Student: What is the target, and where does the binder sit?

Tutor: It is an archaeal thioredoxin. The binder, a nanobody, sits where helices meet beta strands. All structures and binding outcomes here are computed predictions rather than measurements.

Student: The target's sequence is: MPLLDRLNRIVGGTISDLREGSFDDFVEGSRLAFVDFWASWCRPCRAMAPVIRSLAREYTDIAFGKVDTEAERALAERFAVRSIPTYLLFRNGKVVERFPGVATRDRLARKIEKWR

The starting nanobody is: DVQLVESGGGSVQAGGSLRLSCAASGKTNLIQTMGWFRQAPGKEREGVAAGEAFLGKTYYADSVKGRFTVSLDNAENTVYLQMNSLKPEDTALYYCAATRSLPLDPLPPESYDYWGQGTQVTVSS

Structure prediction before any mutation:
Amino acid sequence: MPLLDRLNRIVGGTISDLREGSFDDFVEGSRLAFVDFWASWCRPCRAMAPVIRSLAREYTDIAFGKVDTEAERALAERFAVRSIPTYLLFRNGKVVERFPGVATRDRLARKIEKWR
Amino acid sequence: DVQLVESGGGSVQAGGSLRLSCAASGKTNLIQTMGWFRQAPGKEREGVAAGEAFLGKTYYADSVKGRFTVSLDNAENTVYLQMNSLKPEDTALYYCAATRSLPLDPLPPESYDYWGQGTQVTVSS
Repeated sequence: MPLLDRLNRIVGGTISDLREGSFDDFVEGSRLAFVDFWASWCRPCRAMAPVIRSLAREYTDIAFGKVDTEAERALAERFAVRSIPTYLLFRNGKVVERFPGVATRDRLARKIEKWR
Repeated sequence: DVQLVESGGGSVQAGGSLRLSCAASGKTNLIQTMGWFRQAPGKEREGVAAGEAFLGKTYYADSVKGRFTVSLDNAENTVYLQMNSLKPEDTALYYCAATRSLPLDPLPPESYDYWGQGTQVTVSS
């Protein structure tokens, strides 16, 4: 195994901070992308962070990203994110699942598996 | 980088039906919503109907609700507009449009990134 791959397995999965300028390349460049729309003042978003991190560690073949809706209001408007947390699953750049509100790990995992 | 090509326009008598098609080609993987717009001479372009690609929700202007049906074929990147019970007031140049957005109200044209050249629909009395 290359050294970078071994280090990545030790540290775990990566969740990318997405901005308007990098968003399209991120979701288009991956077969599946899971995107977490959040804000720092959102207590339920913070409670879900360990769940999303756990999914990112399990599904290493999936791109995980997050969007700070306070910093990236245009992205929130583009996808009609009216409440947080909201999770979007993209397949080849198109939204295939939308999850407004807190969800269980199992529910999120089942939808990932549906499109995997 | 996205091209939209409409077809299916033509002339029909009031009460008749037409089916419009719009094929999307090029860099289509980011398209989230496709819609139909129309513009009659001397009037502003107005939204007629729209559909979300994979989530499936559809939207209609009040003036066409119950008469027009929008549908999407994601495998072919094609949107259709079935127009029934046509009225002379439906006479217009009909445009297909596409956007990378999922707006709550997709009928205003400002949300759309890509536009077709239009196909004429003429409804005679």

How do they meet?

Tutor: Numbering runs sequentially along each chain, not by an antibody scheme. The nanobody's CDR1 loop contacts target Asp24, Glu28, Phe79 and Gly93 to Val95. CDR2 lies against target Lys94 to Val96, while CDR3 mainly covers the stretch from target Arg78 to Arg82. Each variant is built on and compared with the incumbent, the best design so far.

Student: Give a verdict on A53P: tighter, looser, or the same binding?

Tutor: Much looser, by prediction. Ala53 in CDR2 has no steady target contact, yet with proline the complex cannot be modelled reliably. Proline may distort the loop's backbone.

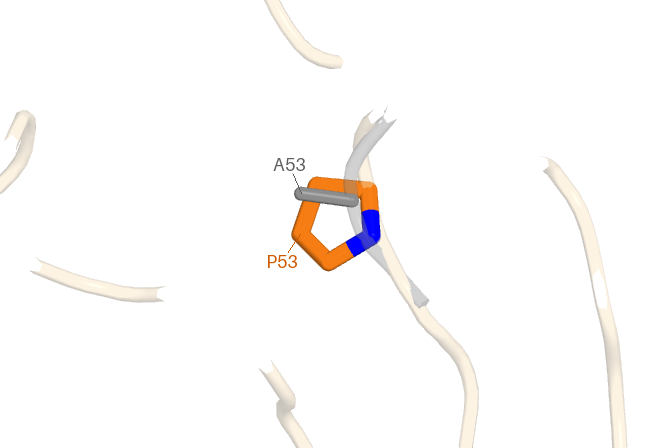
A53P laid onto the incumbent's pose, with the old side chain gray and the new orange; target residues, blue in close-ups, are too distant to draw. The close-ups each come from a single predicted structure, whose polar contacts are dashed; the discussion ignores those that don't recur across predictions.

Student: Does the N29H variant gain or lose affinity?

Tutor: It loses a great deal of predicted affinity. Binder Asn29 hydrogen-bonds to and rests against target Glu28, whereas histidine leaves the binding mode uncertain. Its ring may be too bulky here.

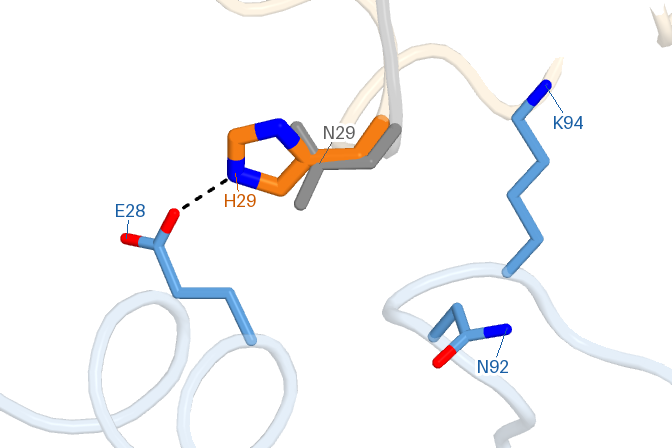
N29H beside target Glu28, Asn92 and Lys94.

Student: Is D113A neutral as far as binding goes?

Tutor: No, it is predicted to be highly beneficial, and it becomes the incumbent. Neither aspartate nor alanine at this CDR3 position steadily touches the target, but the backbones of binder Thr28, Asn29 and Ile31 gain hydrogen bonds to target Lys94. The effect looks indirect, perhaps through how the loops settle.

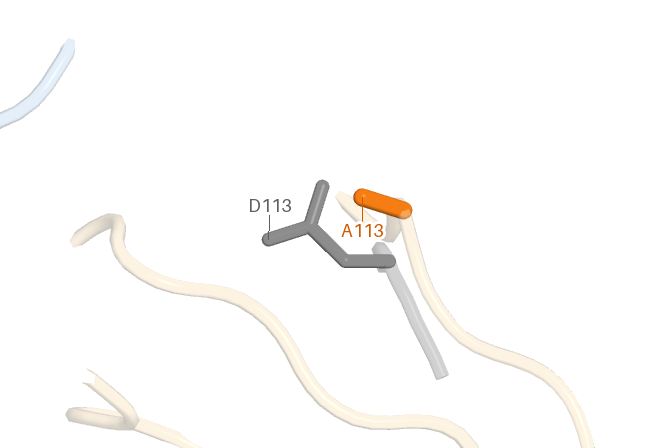
D113A, with no target residue near enough to draw.

Student: If we swap in F54G, does the binder hold on any differently?

Tutor: Yes, it is expected to hold on better, so the incumbent is now D113A/F54G. Binder Phe54 lies across target Val95 to Arg98, while glycine only grazes Val95 and Val96. However, binder Leu55 gains a backbone-to-backbone hydrogen bond with target Val95, so removing the ring may let the two main chains meet. The gain comes despite binder Arg100 losing its salt bridge to target Asp24, along with a close approach to the like charge of target Arg78.

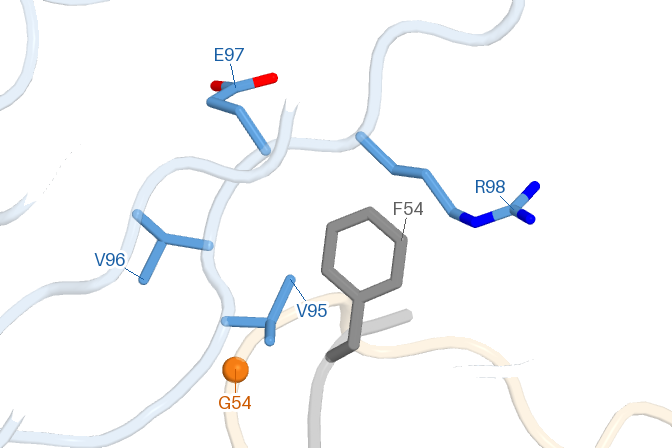
F54G beside target Val95, Val96, Glu97 and Arg98.

Student: Rate L102M for its effect on binding.

Tutor: Harmful, the prediction suggests. At this CDR3 position, both residues sit against target Phe79 and Val95 and share a main-chain hydrogen bond with target Arg78. The contacts don't explain the loss, though branched leucine may fit this hydrophobic patch better.

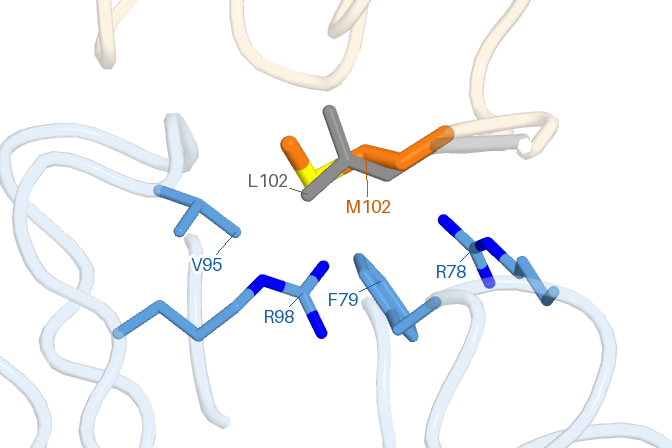
L102M among target Arg78, Phe79, Val95 and Arg98.

Student: Does Q32R weaken or strengthen the association?

Tutor: It greatly weakens the modelled association. Gln32 in CDR1 leans on target Phe79 and hydrogen-bonds to the backbone of target Gly93 and Val95. Arginine yields no dependable pose, perhaps because it is too long and cannot reproduce the amide's bonds.

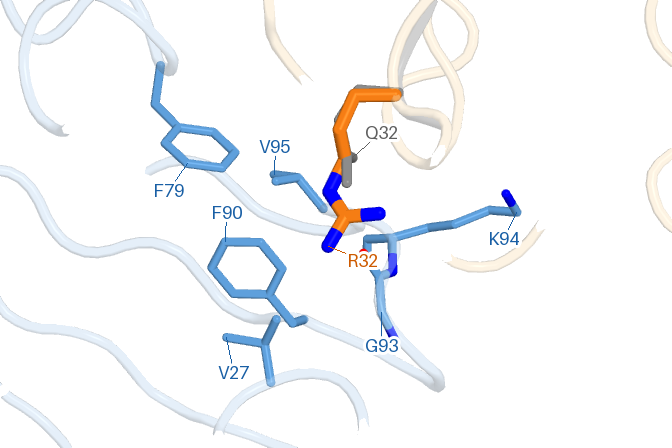
Q32R laid onto the incumbent's pose, near target Phe79, Gly93 and Val95.

Student: And Q32D: tighter, looser, or the same?

Tutor: Far looser, as computed, again without a trustworthy pose. Aspartate is shorter than glutamine and its charged side chain cannot donate hydrogen bonds, so it probably fails to satisfy the same target backbone.

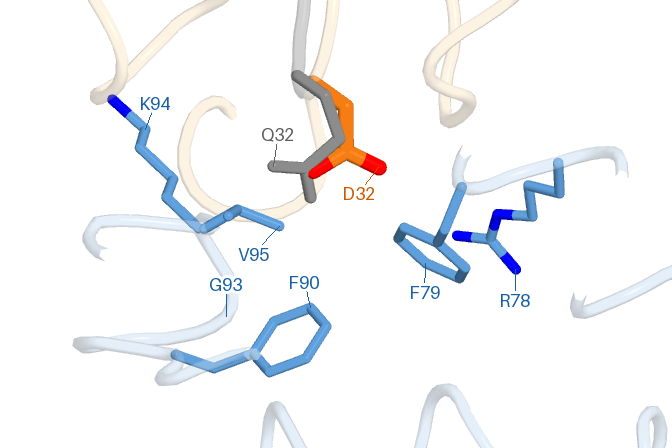
Q32D near target Phe79, Phe90, Gly93 and Val95.

Student: Tell me whether D105N gains or loses affinity.

Tutor: Neither; predicted affinity is about unchanged, and the incumbent stays. This CDR3 residue makes no lasting target contact, with or without its charge.

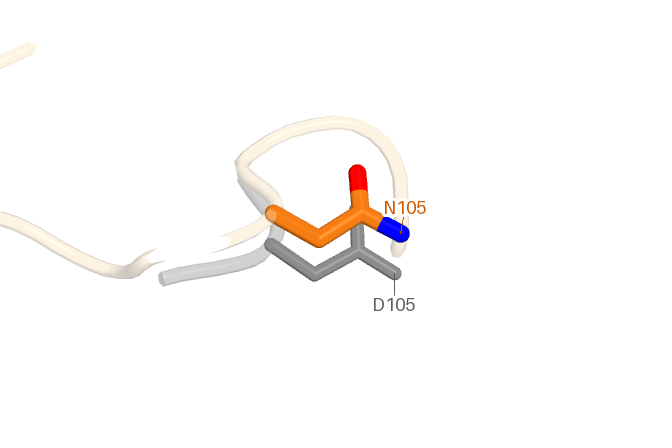
D105N, with no target residue close enough to show.

Student: Is I31P a neutral mutation?

Tutor: No, it is predicted to be very detrimental. The binder's backbone here still bonds to target Lys94, but binder Asn29 loses its own bond to that lysine, and binder Leu30 comes off target Asp24 and Glu28. Proline probably bends CDR1 out of shape. Binder Arg100 regains its salt bridge to target Asp24, while also pressing against the like-charged target Arg78.

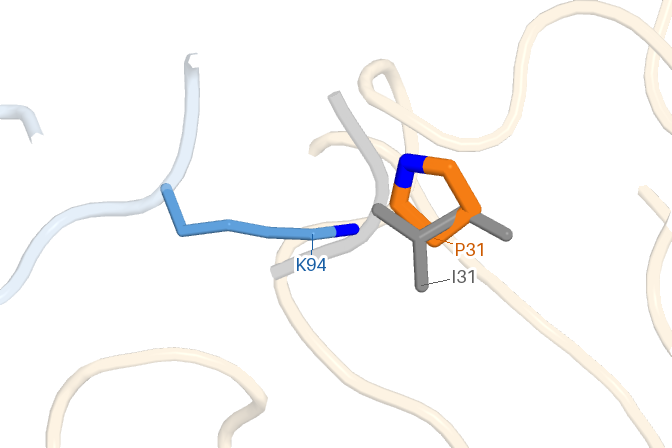
I31P beside target Lys94.

Student: With R100K, does the binder hold on any differently?

Tutor: Not really; the modelled hold is much as before, so arginine stays. Lysine keeps the binder's backbone hydrogen bond to target Arg78 and adds a salt bridge to target Asp24, which seems to be worth little.

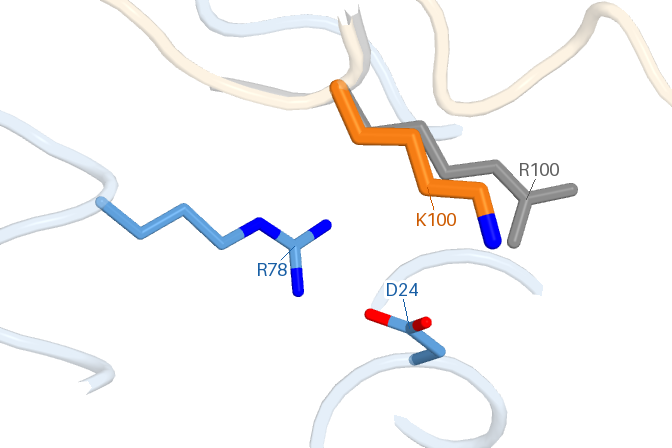
R100K with target Asp24 and Arg78.

Student: How would you rate L104M?

Tutor: Most likely neutral, by prediction, and it is not kept. Leu104 in CDR3 touches target Ala80 and Arg82. Methionine retains only the Arg82 contact, while binder Arg100 recovers its salt bridge to target Asp24.

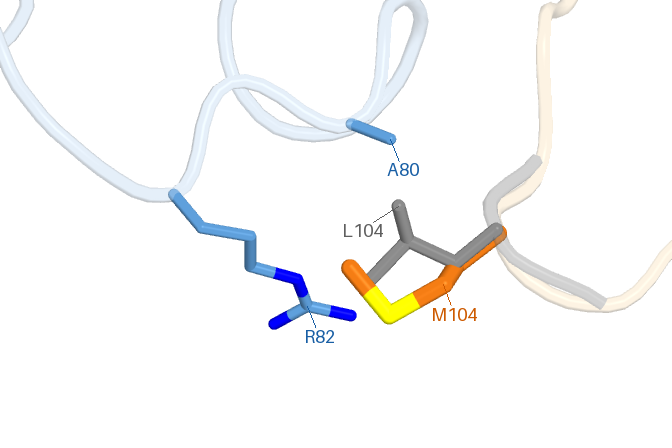
L104M beside target Ala80 and Arg82.

Student: Does N29E weaken or strengthen the association?

Tutor: It sharply weakens the predicted association. Binder Asn29 rests on target Glu28 and bonds through its backbone to target Lys94. With glutamate, the nanobody adopts a different pose and this residue has no stable contact. Repulsion from target Glu28 is a plausible cause, and extra length may contribute.

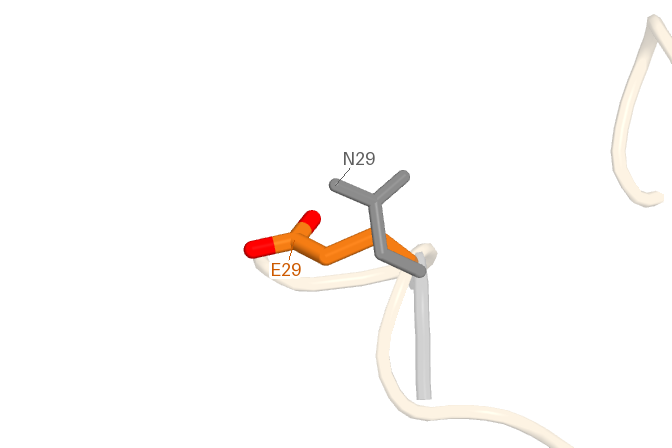
N29E with the incumbent laid onto the variant's pose, and no target residue near enough to draw.

Student: What is the verdict on Q32Y?

Tutor: Much looser predicted binding. Glutamine's hydrogen bonds to target Gly93 and Val95 give way to an unresolved binding mode. Basic, acidic and aromatic replacements all fare badly, suggesting that both glutamine's size and its amide matter.

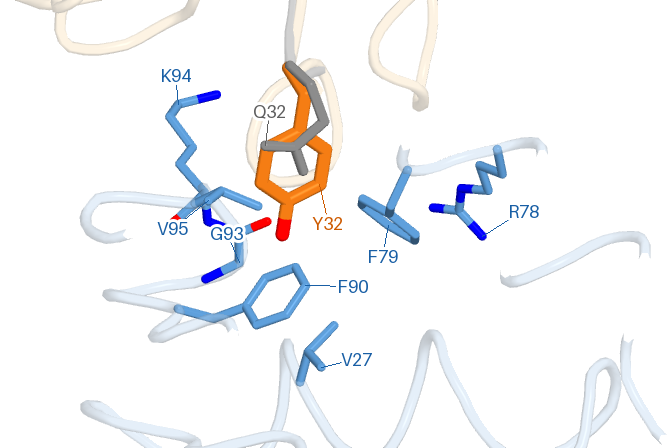
Q32Y laid onto the incumbent's pose, near target Phe79, Gly93 and Val95.

Student: Does N29T gain or lose affinity?

Tutor: Neither; computed affinity is about the same, and asparagine stays. Threonine preserves the contact with target Glu28 and the backbone bond to target Lys94. Set beside histidine and glutamate, this suggests a preference for small, uncharged side chains.

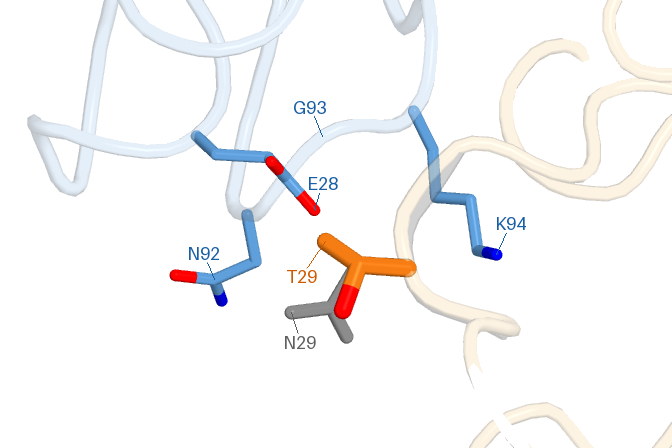
N29T beside target Glu28, Asn92, Gly93 and Lys94.

Student: Is L104P neutral for binding?

Tutor: Yes, neutral as modelled, so the incumbent stands. Proline keeps leucine's contact with target Ala80 and drops the one with target Arg82. Methionine does the reverse, so neither contact appears essential by itself.

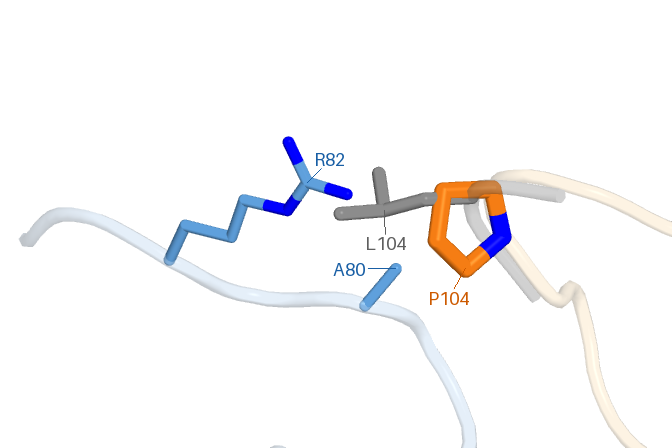
L104P beside target Ala80 and Arg82.

Student: If we swap in R100W, does the hold change?

Tutor: Yes, the binder is predicted to lose much of its hold. Arginine and lysine both support the backbone bond to target Arg78, but tryptophan gives no convincing placement. A bulky, rigid ring may not fit where a flexible, positive side chain does.

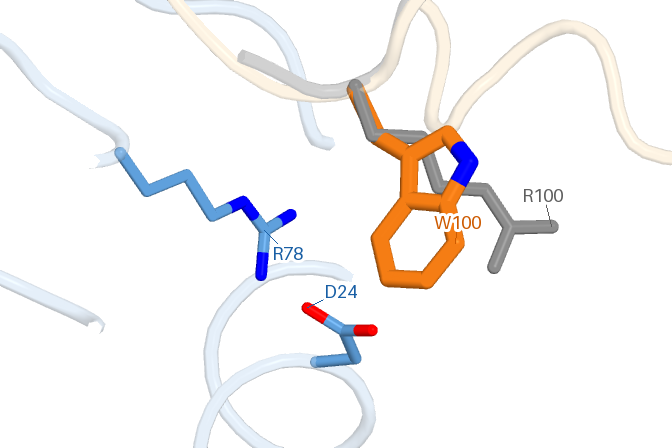
R100W laid onto the incumbent's pose, with target Asp24 and Arg78.

Student: Rate L30M as a mutation.

Tutor: Neutral, the prediction suggests, so leucine stays. Binder Leu30 nestles against target Asp24, Glu28 and Gly93. Methionine also reaches target Phe23 and Val27, but the wider contact brings no evident benefit.

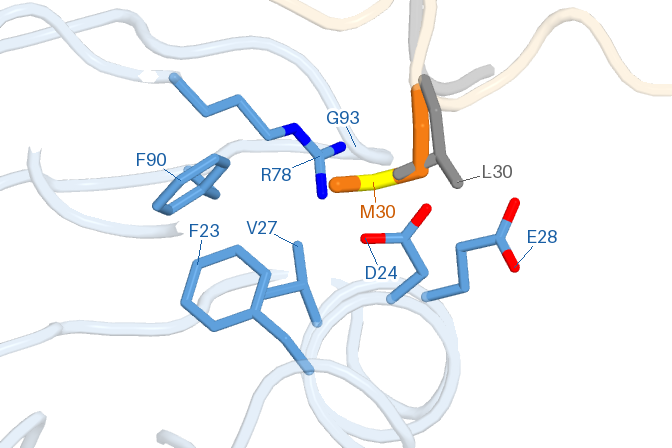
L30M among target Phe23, Asp24, Val27, Glu28 and Gly93.

Student: Does L102F weaken or strengthen the association?

Tutor: It weakens the computed association. Phenylalanine keeps leucine's main-chain bond with target Arg78 and its contacts with target Phe79 and Val95, but binder Leu104 loses touch with target Arg82. That contact seems dispensable elsewhere, so, as with methionine, a poorer fit in shape is the likelier reason.

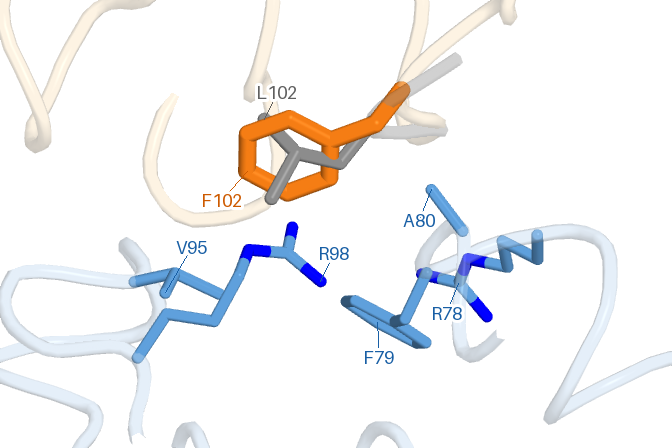
L102F among target Arg78, Phe79, Ala80 and Val95.

Student: Which design is best overall?

Tutor: D113A/F54G, predicted to bind far better than the starting nanobody, with a confidently modelled interface. Its sequence is: DVQLVESGGGSVQAGGSLRLSCAASGKTNLIQTMGWFRQAPGKEREGVAAGEAGLGKTYYADSVKGRFTVSLDNAENTVYLQMNSLKPEDTALYYCAATRSLPLDPLPPESYAYWGQGTQVTVSS

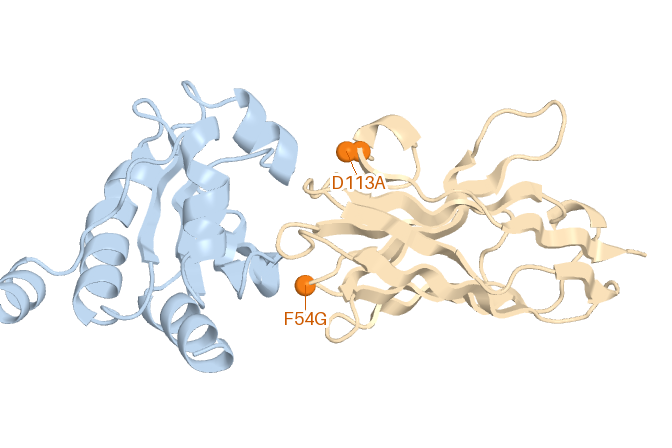
The final complex, with the target pale blue, the binder pale orange and D113A/F54G marked by orange spheres.

Student: So what does this target want from a binder?

Tutor: The predictions favor an interface rich in backbone hydrogen bonds: from binder Thr28, Asn29 and Ile31 to target Lys94, from binder Leu55 to target Val95, and from binder Arg100 and Leu102 to target Arg78. The binder's Gly54 and Ala113 seem to help by letting some of these bonds form.

Among binder side chains, they favor glutamine at 32 to reach the target's backbone, leucine at 102 against target Phe79 and Val95, a small uncharged residue at 29, and arginine or lysine at 100. Position 30 tolerates methionine, 104 methionine or proline, and 105 asparagine.

They disfavor proline at binder positions 31 and 53, histidine or glutamate at 29, charged or aromatic residues at 32, tryptophan at 100, and methionine or phenylalanine at 102.